# Nanobody edits against a STAS domain-containing protein

A proline in a surface loop marked the site on the target, a STAS domain-containing protein. Nearby lay a glycine-rich turn between strands, a loop near the N-terminus and a helix bearing a tryptophan. The binder was a nanobody (VHH) of 116 residues. All structures and binding effects described here were computed, and none was measured.

Target sequence: MSEHALERINGVSWPPPSDHAHLYAGAGLLLVELRGDIDLAAVLHVHPWLDSVAALPARLYIVDLRPTTFIDSNGLGMVLRFRERVGRADMDFGLLCTRHTHRLLRAHGAWDVLSPAATLGEVLAGRRRRSAR

Starting nanobody sequence: QVQLQESGGGLVQPGGSLRLSCAASGDISSYHIMGWYRQSPGKQRELVATIFRDGSTSHVYSVKGRFTISRENAKNAWYLQMNSLKPEDTGVYYCHAFRSPSNQSWGQGTQVTVSS

Predicted starting complex, target first:
Amino acid sequence: MSEHALERINGVSWPPPSDHAHLYAGAGLLLVELRGDIDLAAVLHVHPWLDSVAALPARLYIVDLRPTTFIDSNGLGMVLRFRERVGRADMDFGLLCTRHTHRLLRAHGAWDVLSPAATLGEVLAGRRRRSAR
Amino acid sequence: QVQLQESGGGLVQPGGSLRLSCAASGDISSYHIMGWYRQSPGKQRELVATIFRDGSTSHVYSVKGRFTISRENAKNAWYLQMNSLKPEDTGVYYCHAFRSPSNQSWGQGTQVTVSS
């Protein structure tokens, strides 16, 4: 499956989360793309928007951290809260990140909870094995 | 915002089938997400199945292989085909349409009862 198949959802009436977050839909999933510096200032704007996203009718949510230039413990905390909210609704969660985020994930003990992957294909391969049970 | 109306619910025996329909009052081709939720007695409303604007679908694990969501843009409608029904599928089924966080619509619900 190609990431190029996903359509960006434009929230004209939505309080905009700035350029820090974009929502994409398609291929059976929702993808939240986080971009730029994801620190406390960004979290203040993005967090309420993520609460709205978690309420959407999707079975699989993906948070994509690959376009971030920086993410700190506030940004990671926001992602963990989003994952927890999605998990309460019995929905699947996946995380995309690059290697430079791995240290933060391990330092916060978040590696196993978030199960990071490098590509969308890796996230979907893991989900396929779970669904086959 | 479009208005949504479910139909096709009813009483059916275990192993039976039902087809739910959601009719929209206007054009749904610009909506990104259309879905079905259900609410069983004493439980929270839960997602059942989703169809995206690109035609892709997803289903929760408990209904995968038994339920199929589909969409018919020409009729401004989407459907839930429910096969191999079980008593635990009993509940009120709601359709939902999403264009943006501020432009969402819900139907009024249709009762599905699976009982011998």
């Amino acid at each position: 499956m190609s990431e190029h198949a996903l359509e960006r959802i434009n929230g004209v009436s939505w309080p905009p989360p700035s350029d820090h977050a974009h929502l994409y839909a398609g291929a059976g999933l929702l993808l939240v793309e986080l971009r730029g510096d994801i620190d406390l200032a960004a979290v203040l704007h993005v967090h309420p928007w993520l609460d709205s996203v978690a309420a959407l009718p999707a079975r699989l949510y993906i948070v994509d951290l690959r376009p971030t230039t920086f993410i700190d413990s506030n940004g990671l905390g926001m992602v963990l809260r989003f994952r927890e909210r999605v998990g309460r609704a019995d929905m699947d969660f996946g995380l995309l990140c690059t290697r430079h985020t791995h240290r933060l994930l391990r330092a916060h003990g978040a590696w196993d909870v978030l199960s990071p992957a490098a590509t969308l294909g890796e996230v979907l391969a893991g989900r396929r094995r779970r669904s086959a049970r | 915002q479009v208005q949504l109306q479910e139909s096709g619910g009813g009483l059916v025996q275990p192993g039976g089938s039902l087809r739910l329909s959601c009719a929209a009052s206007g054009d749904i081709s610009s909506y990104h997400i259309m879905g079905w939720y259900r609410q069983s007695p004493g439980k929270q409303r839960e997602l059942v199945a989703t169809i995206f604007r690109d035609g892709s679908t997803s289903h929760v694990y408990s209904v995968k292989g038994r339920f199929t969501i589909s969409r018919e843009n020409a009729k401004n409608a989407w459907y839930l085909q429910m096969n191999s029904l079980k008593p635990e599928d009993t509940g009120v089924y709601y359709c939902h349409a999403f264009r943006s966080p501020s432009n969402q619509s819900w139907g009024q619900g249709t009762q599905v009862t699976v009982s011998s």

Residues were numbered sequentially along each chain, without an antibody numbering scheme. In the starting model, that proline, target P57, lay against binder I33, Y37, L47, T50 and H96. The binder's CDR2 covered the turn spanning target A25 to L30, while CDR1 and CDR3 both reached target I9. Each round edited the parent sequence, meaning the best design up to that point, and was compared with it.

## Round 1: T to D at position 50, F to L at position 52

Binding-wise, the variant with T to D at position 50 and F to L at position 52 was predicted to be severely impaired. In the parent's CDR2, T50 had packed on target P57 and hydrogen-bonded to its backbone, while F52 lay across target A25, G26 and G28 to L30. The variant could not be placed reliably on the target. Aspartate may have brought an unpaired charge beside the proline, and leucine lacked the flat face of a ring, but the two effects were not separated.

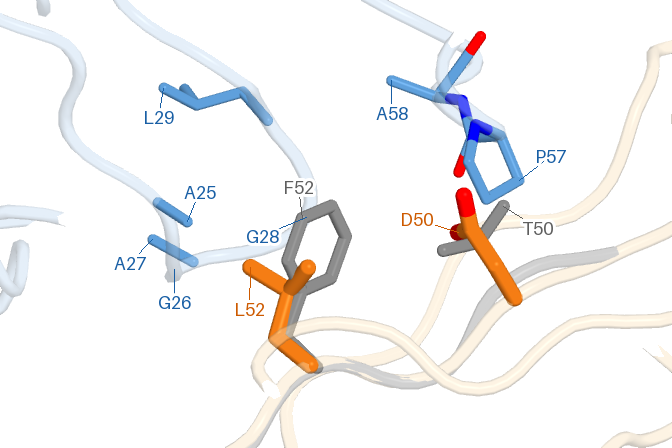
T to D at position 50 and F to L at position 52, overlaid on the parent pose near target G26, G28 and P57, with old side chains gray, new ones orange and target residues blue. Dashes in these pictures mark polar contacts in a single prediction; the description keeps to bonds found in a majority of the models.

## Round 2: H to L at position 32, I to L at position 33

For the binder carrying H to L at position 32 and I to L at position 33, predicted association was strongly disfavored relative to the parent. These CDR1 residues had touched separate patches, H32 meeting target I9 and I33 meeting target L30 and P57. No dependable pose emerged. Leucine would seem to suit such nonpolar partners, so the loss suggested that shape mattered at one or both positions.

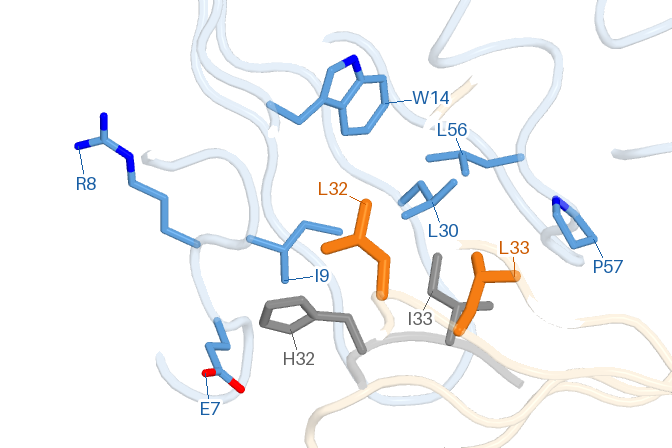
H to L at position 32 and I to L at position 33, with target I9, L30 and P57.

## Round 3: R to K at position 53, S to F at position 100

The computed effect of R to K at position 53 with S to F at position 100 was highly detrimental. Binder R53 in CDR2 had formed a salt bridge with target E7, and S100 in CDR3 had only grazed target N10. The variant's position on the target was uncertain. Lysine kept the charge but not arginine's paired hydrogen-bonding geometry, and phenylalanine added considerable bulk; either could have been responsible.

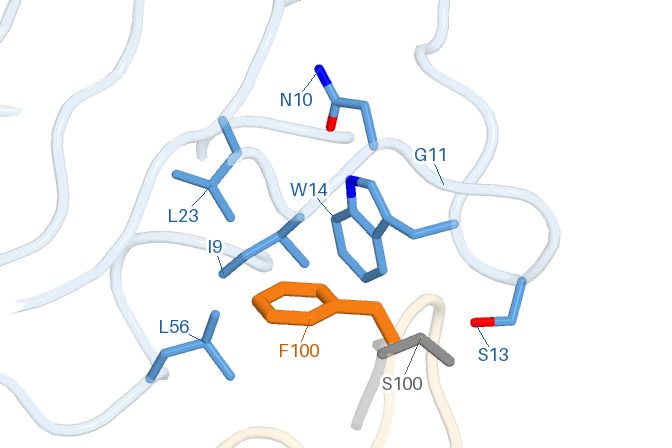
S to F at position 100, beside target I9, N10 and W14.

## Round 4: D to M at position 54, S to N at position 100

Together, D to M at position 54 and S to N at position 100 were predicted to weaken binding greatly. Binder D54 in CDR2 had rested on target G26 and hydrogen-bonded to the backbone of target A27, an interaction a methionine side chain would mimic poorly. The serine at 100 had made little contact. With no credible complex and both edits present, the cause remained open.

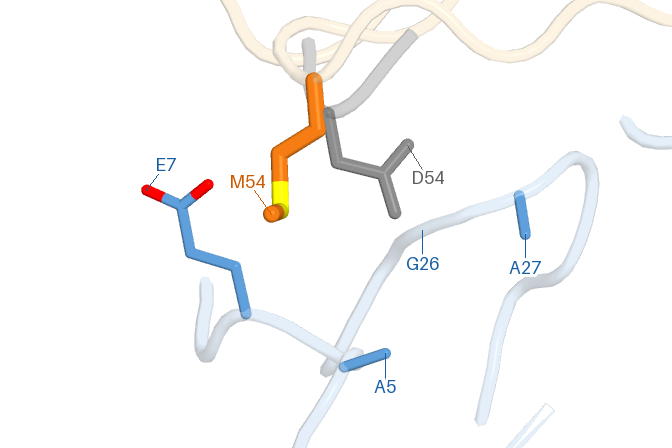
D to M at position 54, near target E7, G26 and A27.

## Round 5: T to Y at position 50, F to Y at position 52

The variant with T to Y at position 50 and F to Y at position 52 was expected to associate far more readily than the parent, and became the new parent sequence. Binder Y50 kept the packing on target P57, extended it to A58 and hydrogen-bonded to the backbone of R59. Binder Y52 covered less of the turn than phenylalanine had, retaining target G26 and G28, but now supplied the hydrogen bond to the P57 backbone formerly made by T50.

Elsewhere, binder P101 gained contact with target W49, while framework Y37 lost target P57 and L47 lost target A58 and M91. Tyrosine plausibly suited these loops because its ring can lie on small residues while its hydroxyl reaches exposed backbone. Neither edit was tested alone, so the gain belonged to the pair.

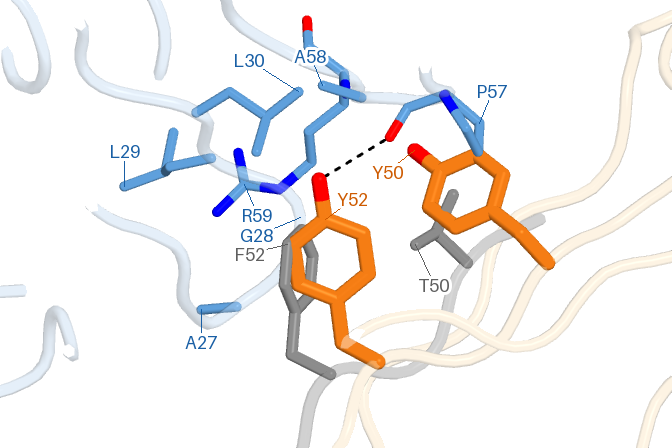
T to Y at position 50 and F to Y at position 52, with target G28, P57, A58 and R59.

## Round 6: D to T at position 54

In binding terms, the variant with D to T at position 54 was modelled as badly impaired. Binder D54 had still been hydrogen-bonded to the backbone of target A27, and without it no convincing pose was found. This single edit suggested that a small polar side chain was insufficient, and that aspartate's charge or geometry was needed at the turn.

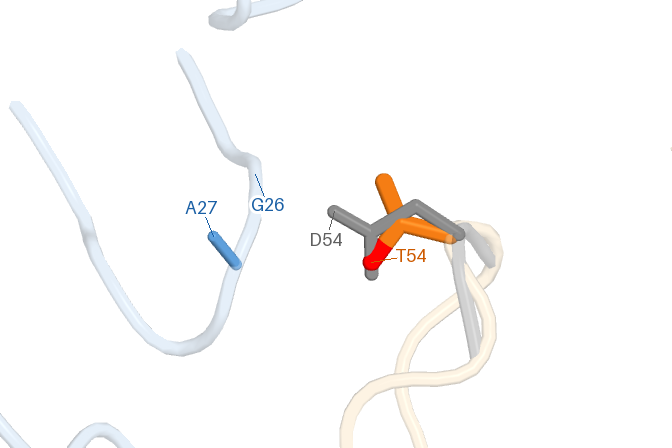
D to T at position 54, superimposed on the parent pose beside target G26 and A27.

## Round 7: D to F at position 54, S to G at position 100

With D to F at position 54 and S to G at position 100, computed association fell far below that of the parent. The aromatic side chain could not reproduce aspartate's hydrogen bonding at target A27, while glycine replaced a serine that had just brushed target I9 and N10. The binding mode was unresolved. Losing D54 may have sufficed, as in round 6, although added CDR3 flexibility could have contributed.

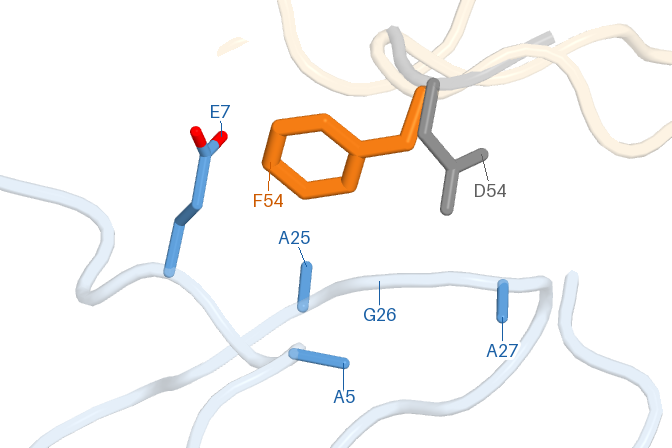
D to F at position 54, placed on the parent pose near target E7, G26 and A27.

## Round 8: F to I at position 98

The predicted effect of F to I at position 98 was strongly unfavorable. Binder F98 in CDR3 had packed on target I9 and L56, linking the N-terminal loop with the proline loop. Isoleucine made only marginal contact with L56, and the binder shifted. The shorter, branched side chain was apparently unable to span both partners, despite being hydrophobic.

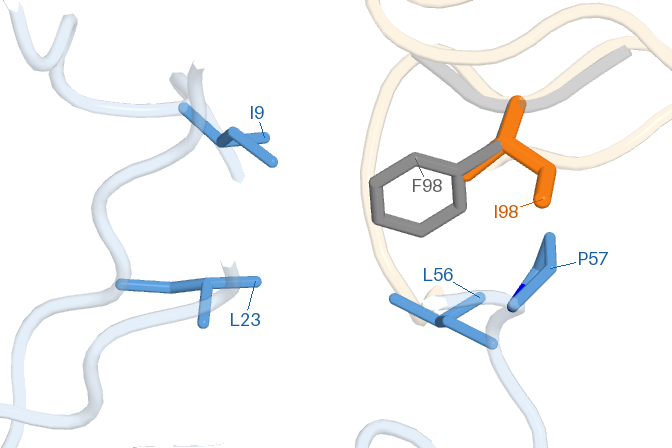
F to I at position 98, with target I9, L23 and L56.

## Round 9: S to G at position 56, P to N at position 101

Combining S to G at position 56 with P to N at position 101 weakened predicted binding substantially. Binder S56 in CDR2 had packed on target A27, and P101 in CDR3 on target W49. Glycine only skimmed target A27 and G28, and asparagine made glancing contact with target S13, W49 and S52. Packing thinned at both sites, and a polar amide probably suited the tryptophan poorly, though the edits were not separated.

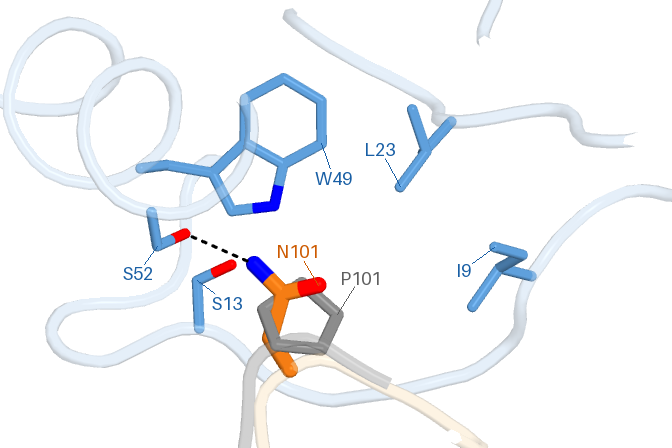
P to N at position 101, near target S13, W49 and S52.

## Round 10: D to V at position 54

The variant with D to V at position 54 was computed to associate much less readily than the parent. Valine lost the hydrogen bond to target A27 and lay against target E7 in a shifted pose. Binder Y52 gained target L30, F98 exchanged target I9 for W14, and P101 left target W49. Changes reaching as far as CDR3 suggested that D54 helped hold the whole binder in register.

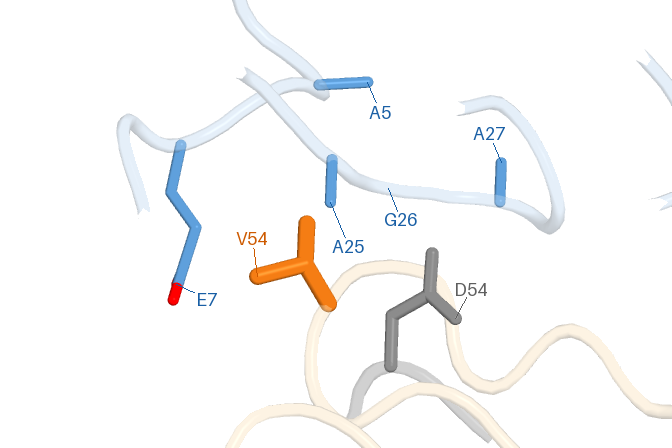
D to V at position 54, with target E7, G26 and A27.

## Round 11: H to M at position 32, Y to S at position 52

Predicted binding was heavily impaired by H to M at position 32 together with Y to S at position 52. Binder H32 had packed on target I9, and Y52 had joined the turn at target G26 and G28 to the P57 backbone. The variant had no well-defined pose. Serine kept a hydroxyl but was probably too short to bridge that gap; methionine's share of the loss was unknown.

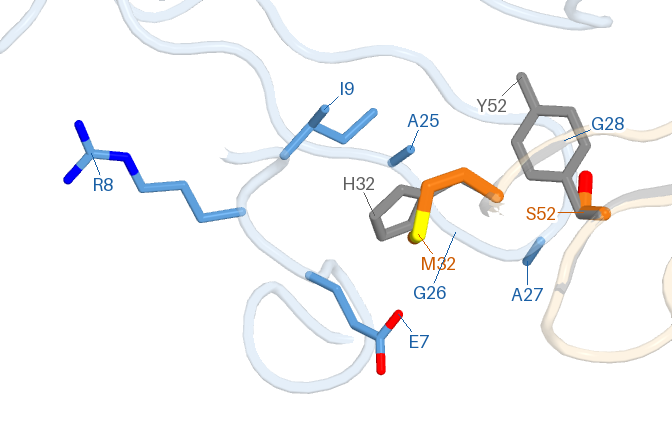
H to M at position 32 and Y to S at position 52, overlaid on the parent pose near target I9, G26 and G28.

## Round 12: S to T at position 56

For the binder carrying S to T at position 56, predicted association was favored over the parent, and the edit was carried forward. Both side chains packed on target A27, so the contacts did not explain the gain. Threonine's extra methyl group may have fitted the alanine more closely or steadied CDR2.

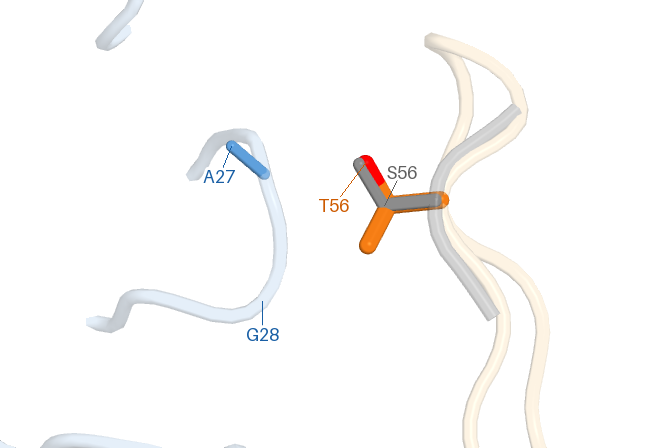
S to T at position 56, beside target A27 and G28.

## Round 13: Y to H at position 52, D to L at position 54

The modelled effect of Y to H at position 52 with D to L at position 54 was severely detrimental. In the parent, binder Y52 had covered target A25 to G28 and hydrogen-bonded to the P57 backbone, while D54 held the backbone of target A27. The variant adopted a different pose, with both new residues against target W14. Removing these anchors together probably released CDR2 from the turn. Because losing D54 alone had been costly, histidine could not be judged separately.

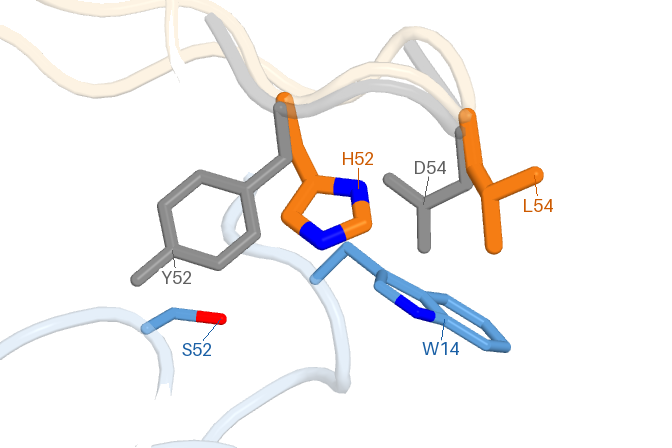
Y to H at position 52 and D to L at position 54, with the parent laid onto the new pose near target W14 and S52.

## Round 14: H to N at position 96, S to G at position 100

The pairing of H to N at position 96 and S to G at position 100 was predicted to weaken binding markedly. Both CDR3 residues had been peripheral, H96 grazing target L56 and S100 grazing target I9 and N10, yet no reliable complex was obtained. Such light contacts did not account for the loss, which may have reflected a change in the loop's own shape.

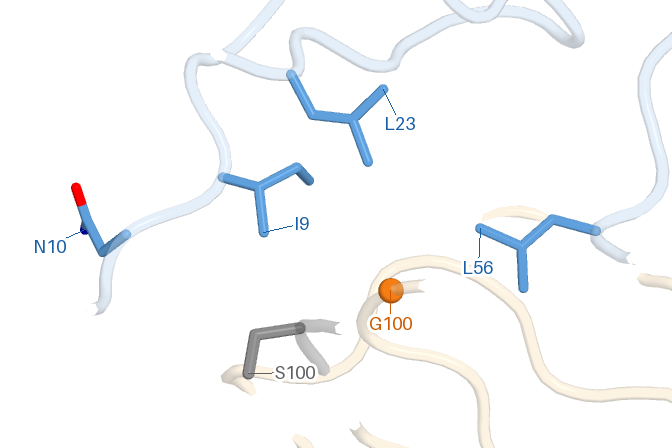
S to G at position 100, superimposed on the parent pose near target I9 and N10.

## Round 15: S to N at position 100, P to F at position 101

The variant with S to N at position 100 and P to F at position 101 was expected to associate more readily than the parent, and both edits were kept. Where serine had scarcely touched the N-terminal loop, binder N100 packed on target N10 and hydrogen-bonded to its backbone. Where proline had met only target W49, binder F101 also reached L23, S52, V53 and L56, a largely nonpolar patch on and beside the helix that plausibly suited an aromatic ring. The gain could not be divided between the edits. N100 had also appeared in round 4, which pointed toward position 54 as the liability there, although the parent differed.

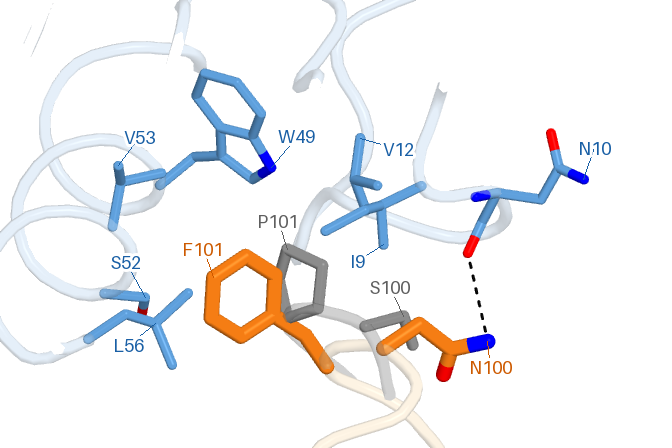
S to N at position 100 and P to F at position 101, with target N10, W49, S52, V53 and L56.

## The resulting design

The round 15 variant was the best design overall. It carried Y50, Y52, T56, N100 and F101, had a confidently modelled interface, and was predicted to bind far better than the starting nanobody.

Final nanobody sequence: QVQLQESGGGLVQPGGSLRLSCAASGDISSYHIMGWYRQSPGKQRELVAYIYRDGTTSHVYSVKGRFTISRENAKNAWYLQMNSLKPEDTGVYYCHAFRNFSNQSWGQGTQVTVSS

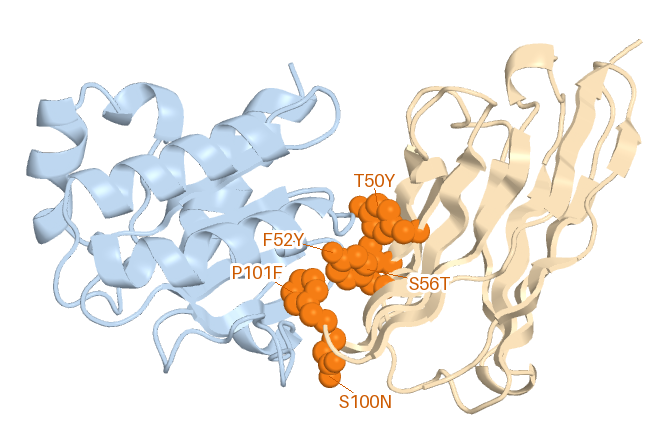
The whole final complex, with the target pale blue, the binder pale orange and the side chains that differ from the start as orange spheres.

## What the target wanted from a binder

The predictions favored a CDR2 that combined ring packing with hydrogen bonds to target backbone: tyrosines at binder positions 50 and 52 for the P57 loop and the glycine-rich turn, aspartate at 54 for target A27, and threonine beside it at 56. In CDR3 they favored phenylalanine at 98, spanning target I9 and L56, and the pairing of asparagine at 100, against target N10, with phenylalanine at 101, against the W49 patch. Binder H32, I33 and R53 retained contacts with target I9, P57 and E7 respectively, but were edited only in pairs, so their individual importance was less certain.

The edits most clearly disfavored were replacing binder D54, which fared poorly in every variant tried, and shortening F98 to isoleucine. On the weaker evidence of paired edits, the predictions also argued against smaller side chains at binder position 52, aspartate at 50, asparagine at 96 or 101, and glycine at 56 or 100.